A nanobody against an archaeal UPF0147 family protein

A lone tryptophan on one of the target's helices is the landmark of this site. The target is an archaeal UPF0147 family protein, possibly a single domain of it, and the binder is a nanobody. All structures and shifts in binding described here come from computation, with no measurement to confirm them.

Target: MRMEVEEVIDALNELGEDSSVPKNVKRKISEMINNLKSDKDLSLKVNKSLSDLDDISNDVNIPTFVRTQIWGVASMLEKLE

Starting nanobody: EVQLVESGGGLVQPGGSLRLSCAASGVTREVAVAGWFRQAPGKGREFVATHRSYKGKVRTNYADSVKGRFTISRDNAGNSVYLQMNSLRAEDTAVYYCLFMFFPSANSLELVPYWGQGTQVTVSS

Predicted complex (target, then binder):
């Protein structure tokens, strides 16, 4: 079954609503959602989002649960390629 | 049922080395993420290292406190993950937990985490 961009957006929305997610990470999540909703080429949107998630995953201040969810979203995005 | 077995922990002097291993059984899908976290007494669980691979592309990440000293690796089948810990310091003392994440079925879109039980690493003169 082929992953849809909307499924990734749904996962990001759920993560962004989690109260344990730091404010700076929530802002980055919102930016990723807006990029994924744009009319840009899919490959460009996916690669930008993967880069953003790598940046977030290097942030030492995020809780363990959030970090594992970020990796989950990255894996979903990789399936879109 | 997925089971994770950690090994390789123990007591070591400062400056020493240890190699942690974590073997997964009951895994029927490709492991997308493997990693290590640690928890010192009275503290939260801290990220140490991850290994992600998809279609041959490998990405590794390390906490700043361990960069240059620790190396994460996986075997070719991807069902075992290792943490080579060199130049160990007292502040590395903690229970180390392995993490595996994979899709539970071919049609699943959710990546599911599984944690090991932990192995104690103690760095002391």
């Amino acid at each position: 079954m082929r992953m849809e961009v909307e499924e990734v957006i749904d996962a990001l929305n759920e993560l962004g609503e989690d109260s344990s997610v730091p404010k700076n990470v929530k802002r980055k999540i919102s930016e990723m959602i807006n990029n994924l909703k744009s009319d840009k080429d899919l490959s460009l949107k996916v690669n930008k989002s993967l880069s953003d998630l790598d940046d977030i995953s290097n942030d030492v201040n995020i809780p363990t649960f959030v970090r594992t969810q970020i990796w989950g979203v990255a894996s979903m995005l990789e399936k879109l390629e | 049922e997925v089971q994770l077995v950690e090994s390789g922990g123990g007591l070591v002097q400062p400056g020493g080395s240890l190699r942690l291993s974590c073997a997964a059984s009951g895994v029927t899908r490709e492991v997308a993420v493997a990693g290590w976290f640690r928890q010192a007494p009275g503290k939260g669980r801290e990220f140490v290292a991850t290994h992600r691979s998809y279609k041959g592309k490998v990405r590794t990440n390390y906490a700043d406190s361990v960069k240059g000293r620790f190396t994460i690796s996986r075997d070719n089948a991807g069902n075992s993950v290792y943490l080579q810990m060199n130049s160990l310091r007292a502040e590395d003392t903690a229970v180390y937990y392995c993490l595996f994440m994979f899709f539970p079925s071919a049609n699943s879109l959710e990546l599911v985490p599984y944690w090991g039980q932990g192995t104690q690493v103690t760095v002391s003169s």

Numbering runs sequentially along each chain, without an antibody scheme. At the start, the nanobody surrounds that tryptophan, Trp71, with framework residues Phe37 and Phe47 and side chains from all three CDR loops. Each variant is made from the working design, the best so far, and compared with it.

The first change is E110S in CDR3, where the glutamate has no steady target contact. With it, the nanobody is predicted to bind far more readily. Ser110 hydrogen-bonds to the target's Glu14, and the pose shifts: the binder's Glu30 and Arg59 form salt bridges with the target's Lys79 and Glu78, while its Arg52 loses one with Asp54. Removing a negative charge near Glu14 probably relieves repulsion. E110S enters the working design.

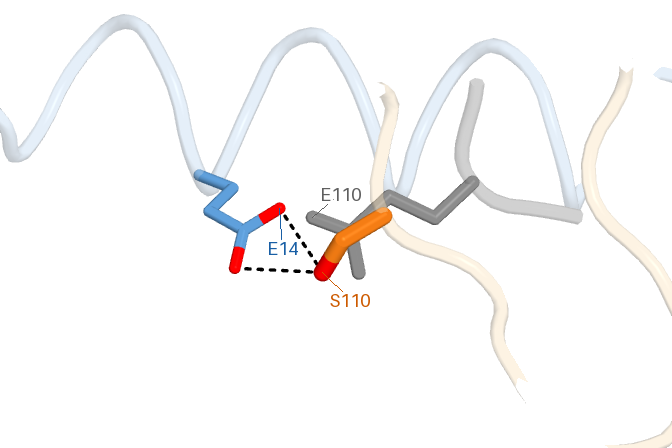
E110S beside the target's Glu14, with the old binder laid onto the new pose, the old side chain gray, the new one orange and target residues blue. In every panel, a dashed line is a polar contact in that particular model; the text counts only contacts that most of the models share.

L111I alters a CDR3 leucine that packs on the target's Gly72, Val73 and Met76 and hydrogen-bonds through its backbone to Gln69. In the model, this variant looks like a much worse binder. Isoleucine keeps those contacts except Val73, and the binder's Phe47 and Leu99 lose their packing on Trp71 and Thr68. Branching closer to the backbone may fit poorly against this helix. Leucine stays.

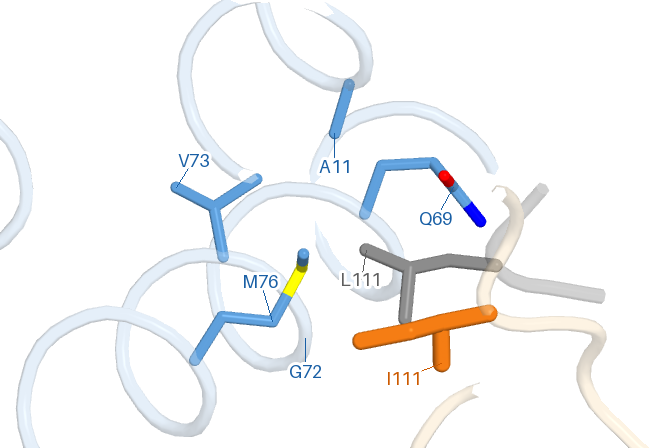
L111I with the target's Gln69, Gly72, Val73 and Met76.

K57R replaces a CDR2 lysine with no steady target contact. Were the binder to take it on, its predicted binding would hardly change. Arginine only grazes the target's Glu81, so exchanging one positive side chain for another probably matters little here. The change is set aside.

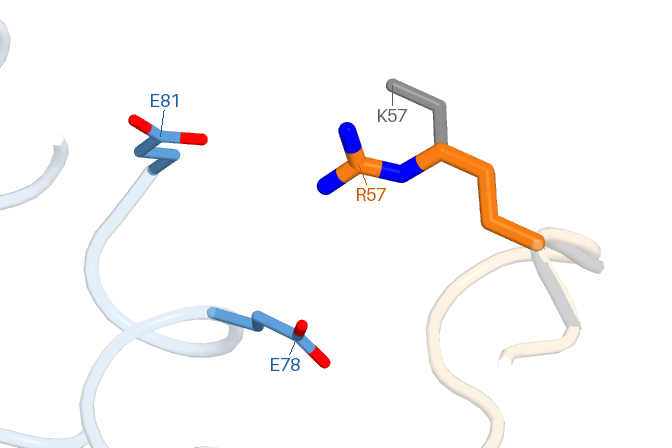
K57R with the target's Glu78 and Glu81.

M101I changes a CDR3 methionine resting on the target's Thr68. Computationally, the variant compares favorably with the working design. Isoleucine rests on the same threonine, and the binder's Arg52 gains packing on Ser75. The contacts explain little, though a less flexible hydrophobic side chain may steady the loop. M101I is carried forward.

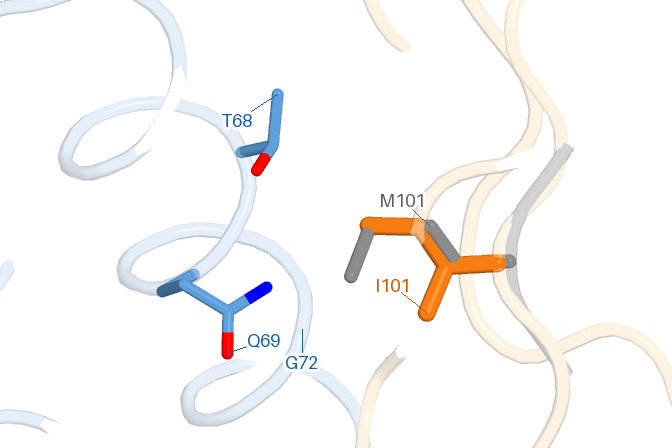
M101I with the target's Thr68, Gln69 and Gly72.

Y54N and P113N come together. Tyr54 in CDR2 packs on the target's Lys79, and Pro113 in CDR3 on its Phe65 and Thr68. With both changes, the binder is expected to bind more readily. Asn54 hydrogen-bonds to the side chain and backbone of the target's Ser75 and packs on Glu78 and Lys79, while Asn113 hydrogen-bonds to Thr68 and Gln69. The binder's Lys55 now reaches the backbone of Lys79 and Glu81, although its Leu111 loses Gln69 and Val73. Small amides plausibly suit these polar patches, but this variant cannot divide the credit. Both changes are kept.

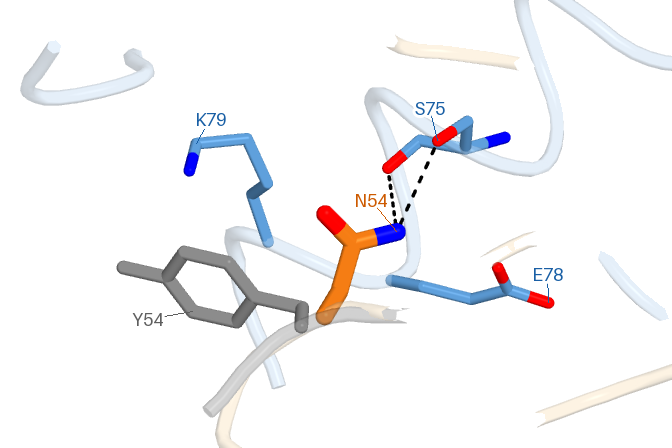
Y54N with the target's Ser75, Glu78 and Lys79.

L111I returns in this new setting, where the leucine packs on the target's Gly72 and Met76. The variant again looks like a worse binder in the prediction. Isoleucine touches both residues, while the binder's Asn54 and Lys55 lose packing on Lys79 and Glu81. Since Val73 is no longer involved, side-chain shape seems a likelier explanation than that particular contact. Leucine is retained.

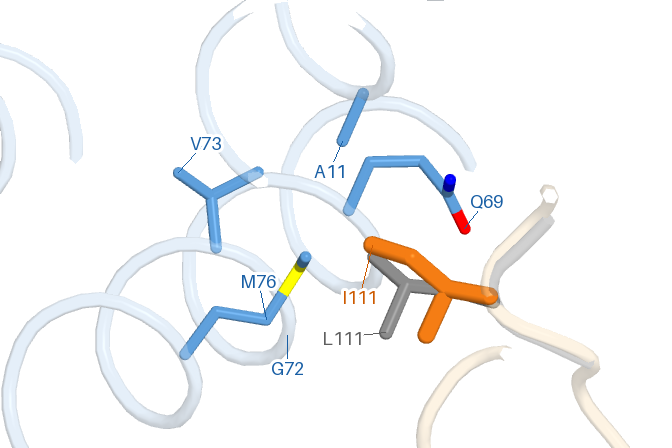
L111I with the target's Gly72, Met76 and neighboring residues.

R52Y replaces a CDR2 arginine that lies against the target's Trp71 and Ser75 and forms a salt bridge with Glu78. Adopting it would bring a large loss of predicted binding. Tyrosine packs on Ser75 and Glu78 but gives up both the salt bridge and Trp71, and the binder's Asn54 loses its hydrogen bonds to Ser75. Arginine's combination of reach and charge is probably what this spot needs, and it stays.

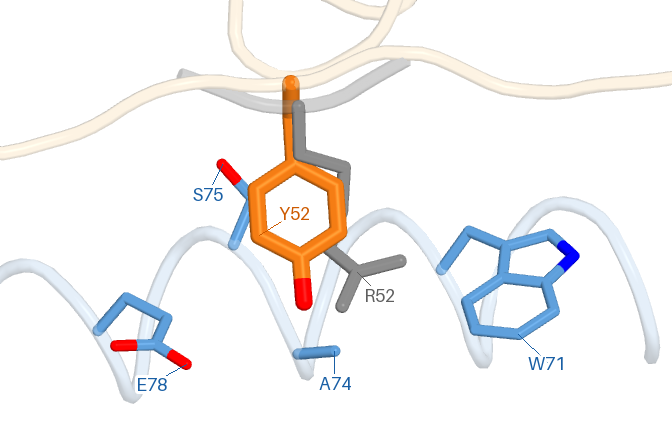
R52Y with the target's Trp71, Ser75 and Glu78.

P104E changes a CDR3 proline that packs on the target's Met76. The computed binding compares unfavorably with that of the working design. Glutamate finds no steady partner, and contacts rearrange in both CDR2 and CDR3. A flexible, charged residue is likely a poor substitute for a ring that stiffens the loop and covers a methionine. The proline remains.

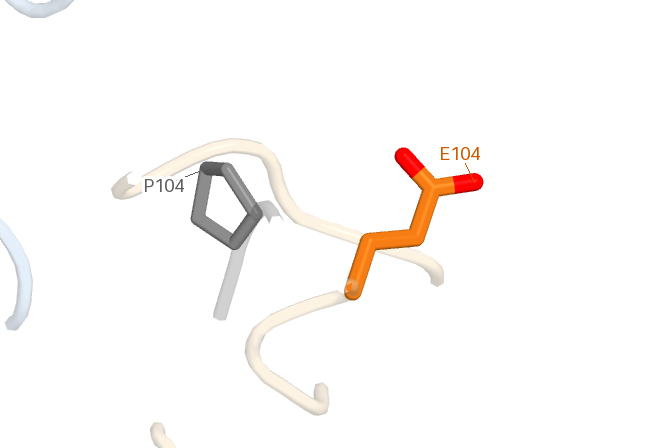
P104E, with the old binder laid onto the new pose and no target residue close enough to draw.

N54Y restores the CDR2 tyrosine in place of the asparagine that hydrogen-bonds to the target's Ser75 and packs on Glu78 and Lys79. The binder is now predicted to bind less readily. Tyrosine touches only Lys79, and the binder's Lys55 loses its backbone hydrogen bonds to Lys79 and Glu81. This isolates a benefit of Asn54, which perhaps lets the loop settle against the end of the helix. Asn54 is kept, with Asn113's own contribution still unresolved.

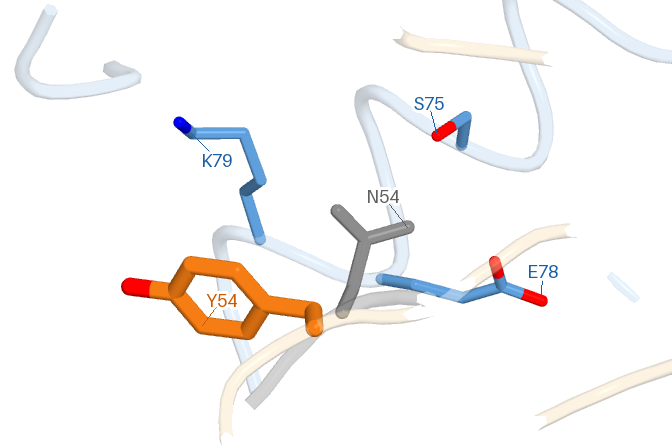
N54Y with the target's Ser75, Glu78 and Lys79.

F103M and S110R alter CDR3 together. Phe103 packs on the target's Met3, Ser75, Met76 and Lys79, and Ser110 hydrogen-bonds to its Glu14. As modelled, the variant looks neither better nor worse than the working design. Met103 keeps that packing except on Met3, and Arg110 forms a salt bridge with Glu14. The changes could each be neutral or could offset each other. Neither is adopted.

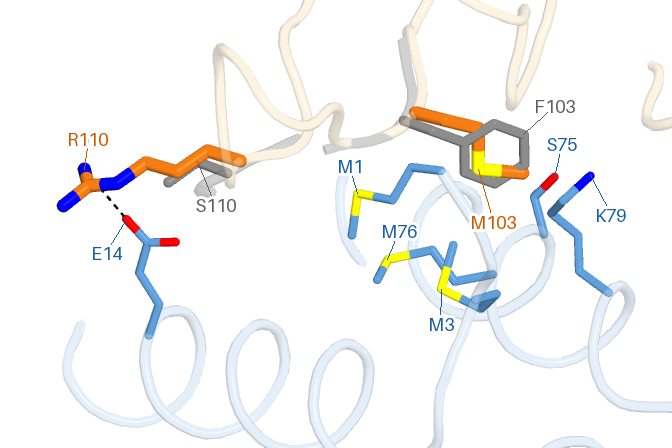
F103M and S110R with the target's Met3, Glu14, Ser75, Met76 and Lys79.

F103M alone replaces the same ring, which spans the target's Met3 and the helix around Met76. Taking it on would leave predicted binding about the same. Methionine again misses Met3, and the binder's Asn54 trades its hydrogen bonds to Ser75 for one to the backbone of Glu78. Hydrophobic cover seems sufficient at position 103, and those Ser75 bonds appear replaceable. The result also suggests that Arg110's salt bridge adds little. Phe103 stays.

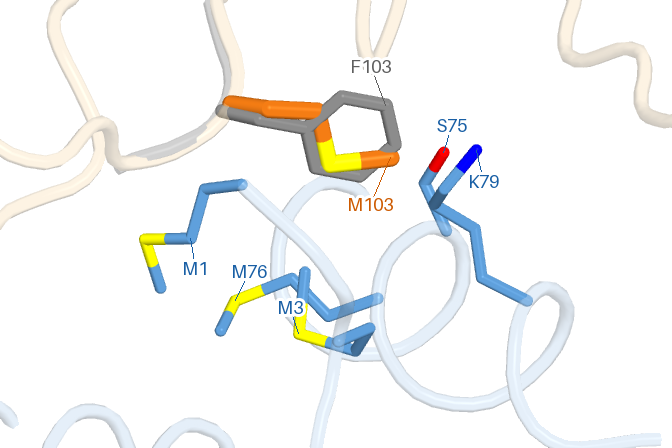
F103M with the target's Met3, Ser75, Met76 and Lys79.

N54S and K55R change neighbors in CDR2. Asn54 contacts the target's Ser75, Glu78 and Lys79, while Lys55 packs on Lys79 and Glu81 and hydrogen-bonds to their backbone. Computationally, the pair compares very unfavorably with the working design. Ser54 only brushes Glu78 and Lys79. Arg55 keeps the backbone bonds but not the packing on Lys79, and the binder's Arg59 loses its salt bridge with Glu81. Serine may be too short, though either change could be responsible. Both are dropped.

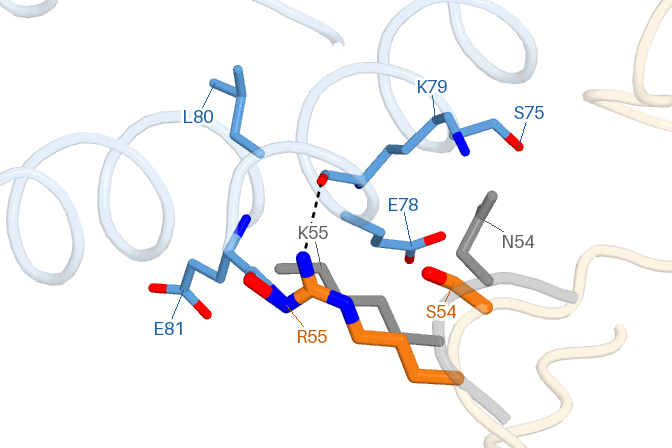
N54S and K55R with the target's Ser75, Glu78, Lys79 and Glu81.

L111W puts a large ring where the CDR3 leucine meets the target's Gly72 and Met76. The binder carrying it is expected to bind far less readily. Tryptophan makes no steady target contact, and CDR2 loses contacts with Ser75 and Lys79. The ring is probably too bulky for the space over the glycine, so leucine stays.

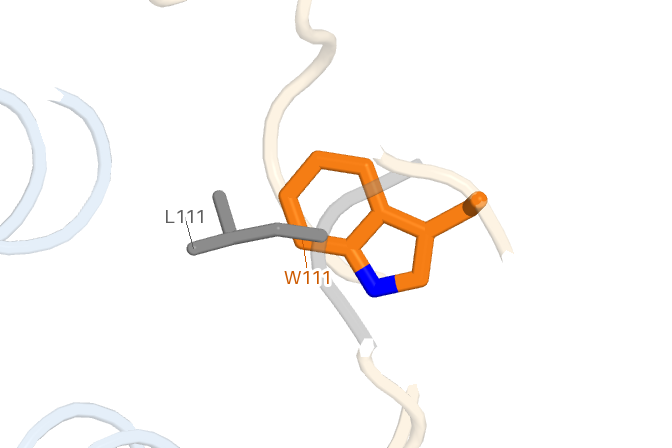
L111W, with the old binder laid onto the new pose and no target residue near enough to draw.

R52T shortens the CDR2 side chain that links the target's Trp71, Ser75 and Glu78. This variant looks like a far worse binder in the model. Threonine manages only a hydrogen bond to Glu78, and the binder's Arg59 loses its salt bridge with Glu81. As with tyrosine, the positive charge and the Trp71 contact disappear together, so either or both may matter. Arg52 remains.

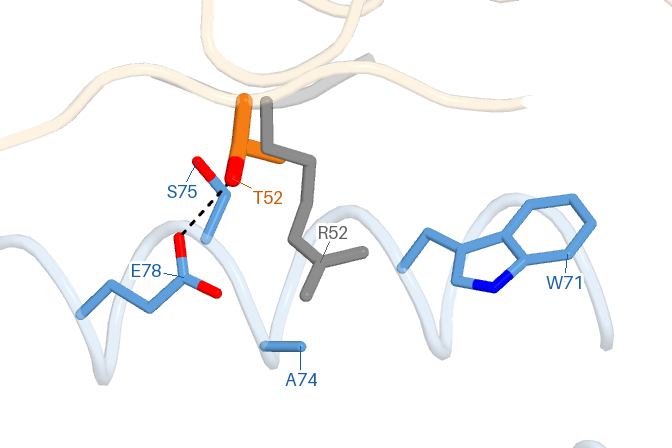
R52T with the target's Trp71, Ser75 and Glu78.

R59Y and L111F introduce aromatic rings in CDR2 and CDR3. Arg59 forms salt bridges with the target's Glu78 and Glu81, and Leu111 packs on its Gly72 and Met76. Together, the changes would lower predicted binding. Tyr59 packs on Glu78 and hydrogen-bonds to Glu81, while Phe111 keeps leucine's contacts and adds Val73. Lost charge pairing, extra bulk or both could be the cause. Neither change is kept.

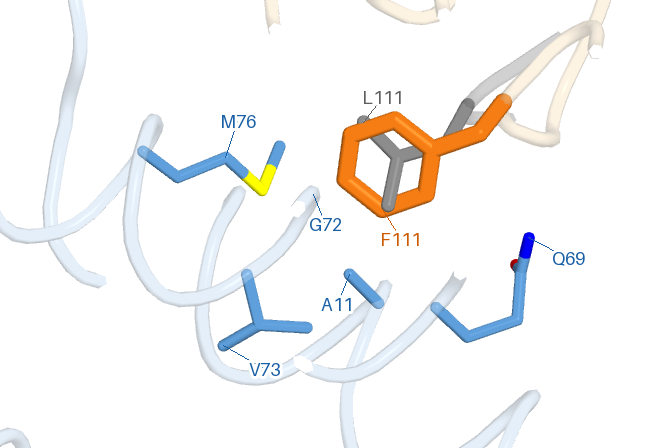
L111F with the target's Gly72, Val73 and Met76.

S110P replaces the CDR3 serine that hydrogen-bonds to the target's Glu14. Computed binding is comparable to that of the working design. Proline makes only glancing contact with Glu14, while the binder's Leu109 gains packing on Asp10 and Ala11 and its Lys55 loses packing on Lys79 and Glu81. The hydrogen bond seems dispensable, which suggests that E110S helps mainly by removing the glutamate. Serine is retained.

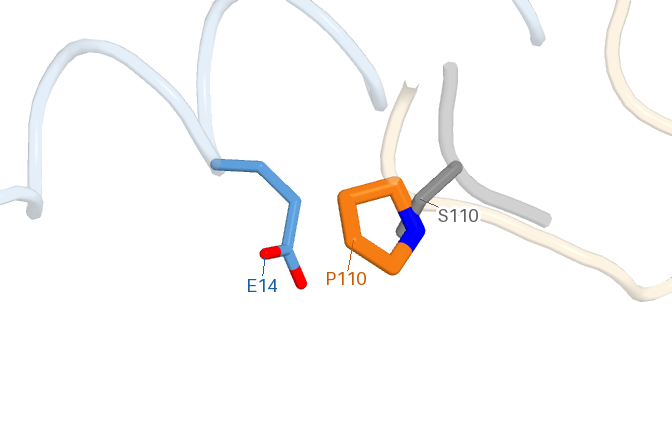
S110P with the target's Glu14.

The best design overall carries Y54N, M101I, E110S and P113N. It is predicted to bind far better than the starting nanobody, and its interface is modelled with confidence.

Final nanobody: EVQLVESGGGLVQPGGSLRLSCAASGVTREVAVAGWFRQAPGKGREFVATHRSNKGKVRTNYADSVKGRFTISRDNAGNSVYLQMNSLRAEDTAVYYCLFIFFPSANSLSLVNYWGQGTQVTVSS

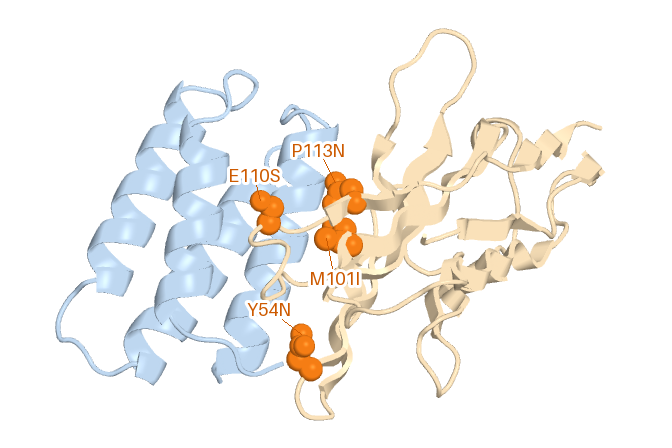
The final complex, with the target pale blue, the binder pale orange and side chains that differ from the start as orange spheres.

The predictions favor a binder that covers the target's helix from Thr64 to Lys79. Binder residues Val33, Phe47, Thr50 and Asn61 surround Trp71, and Phe37 and Trp115 cover Thr64 and Thr68, though none of these is varied here. In CDR2, the models favor arginine at 52 to span Trp71 and Glu78, and asparagine over tyrosine at 54. Lys55 and Arg59 engage the target's C-terminal end, but are changed only alongside other residues.

In CDR3, the predictions favor isoleucine at 101 against the target's Thr68, phenylalanine or methionine at 103, proline at 104 on Met76, and leucine at 111 over Gly72. Asn113 offers hydrogen bonds to Thr68 and Gln69, of uncertain individual value. Position 110, facing Glu14, tolerates serine, proline and apparently arginine. The models argue against glutamate at 104 or 110, isoleucine or tryptophan at 111, and giving up the long, positive side chain at 52.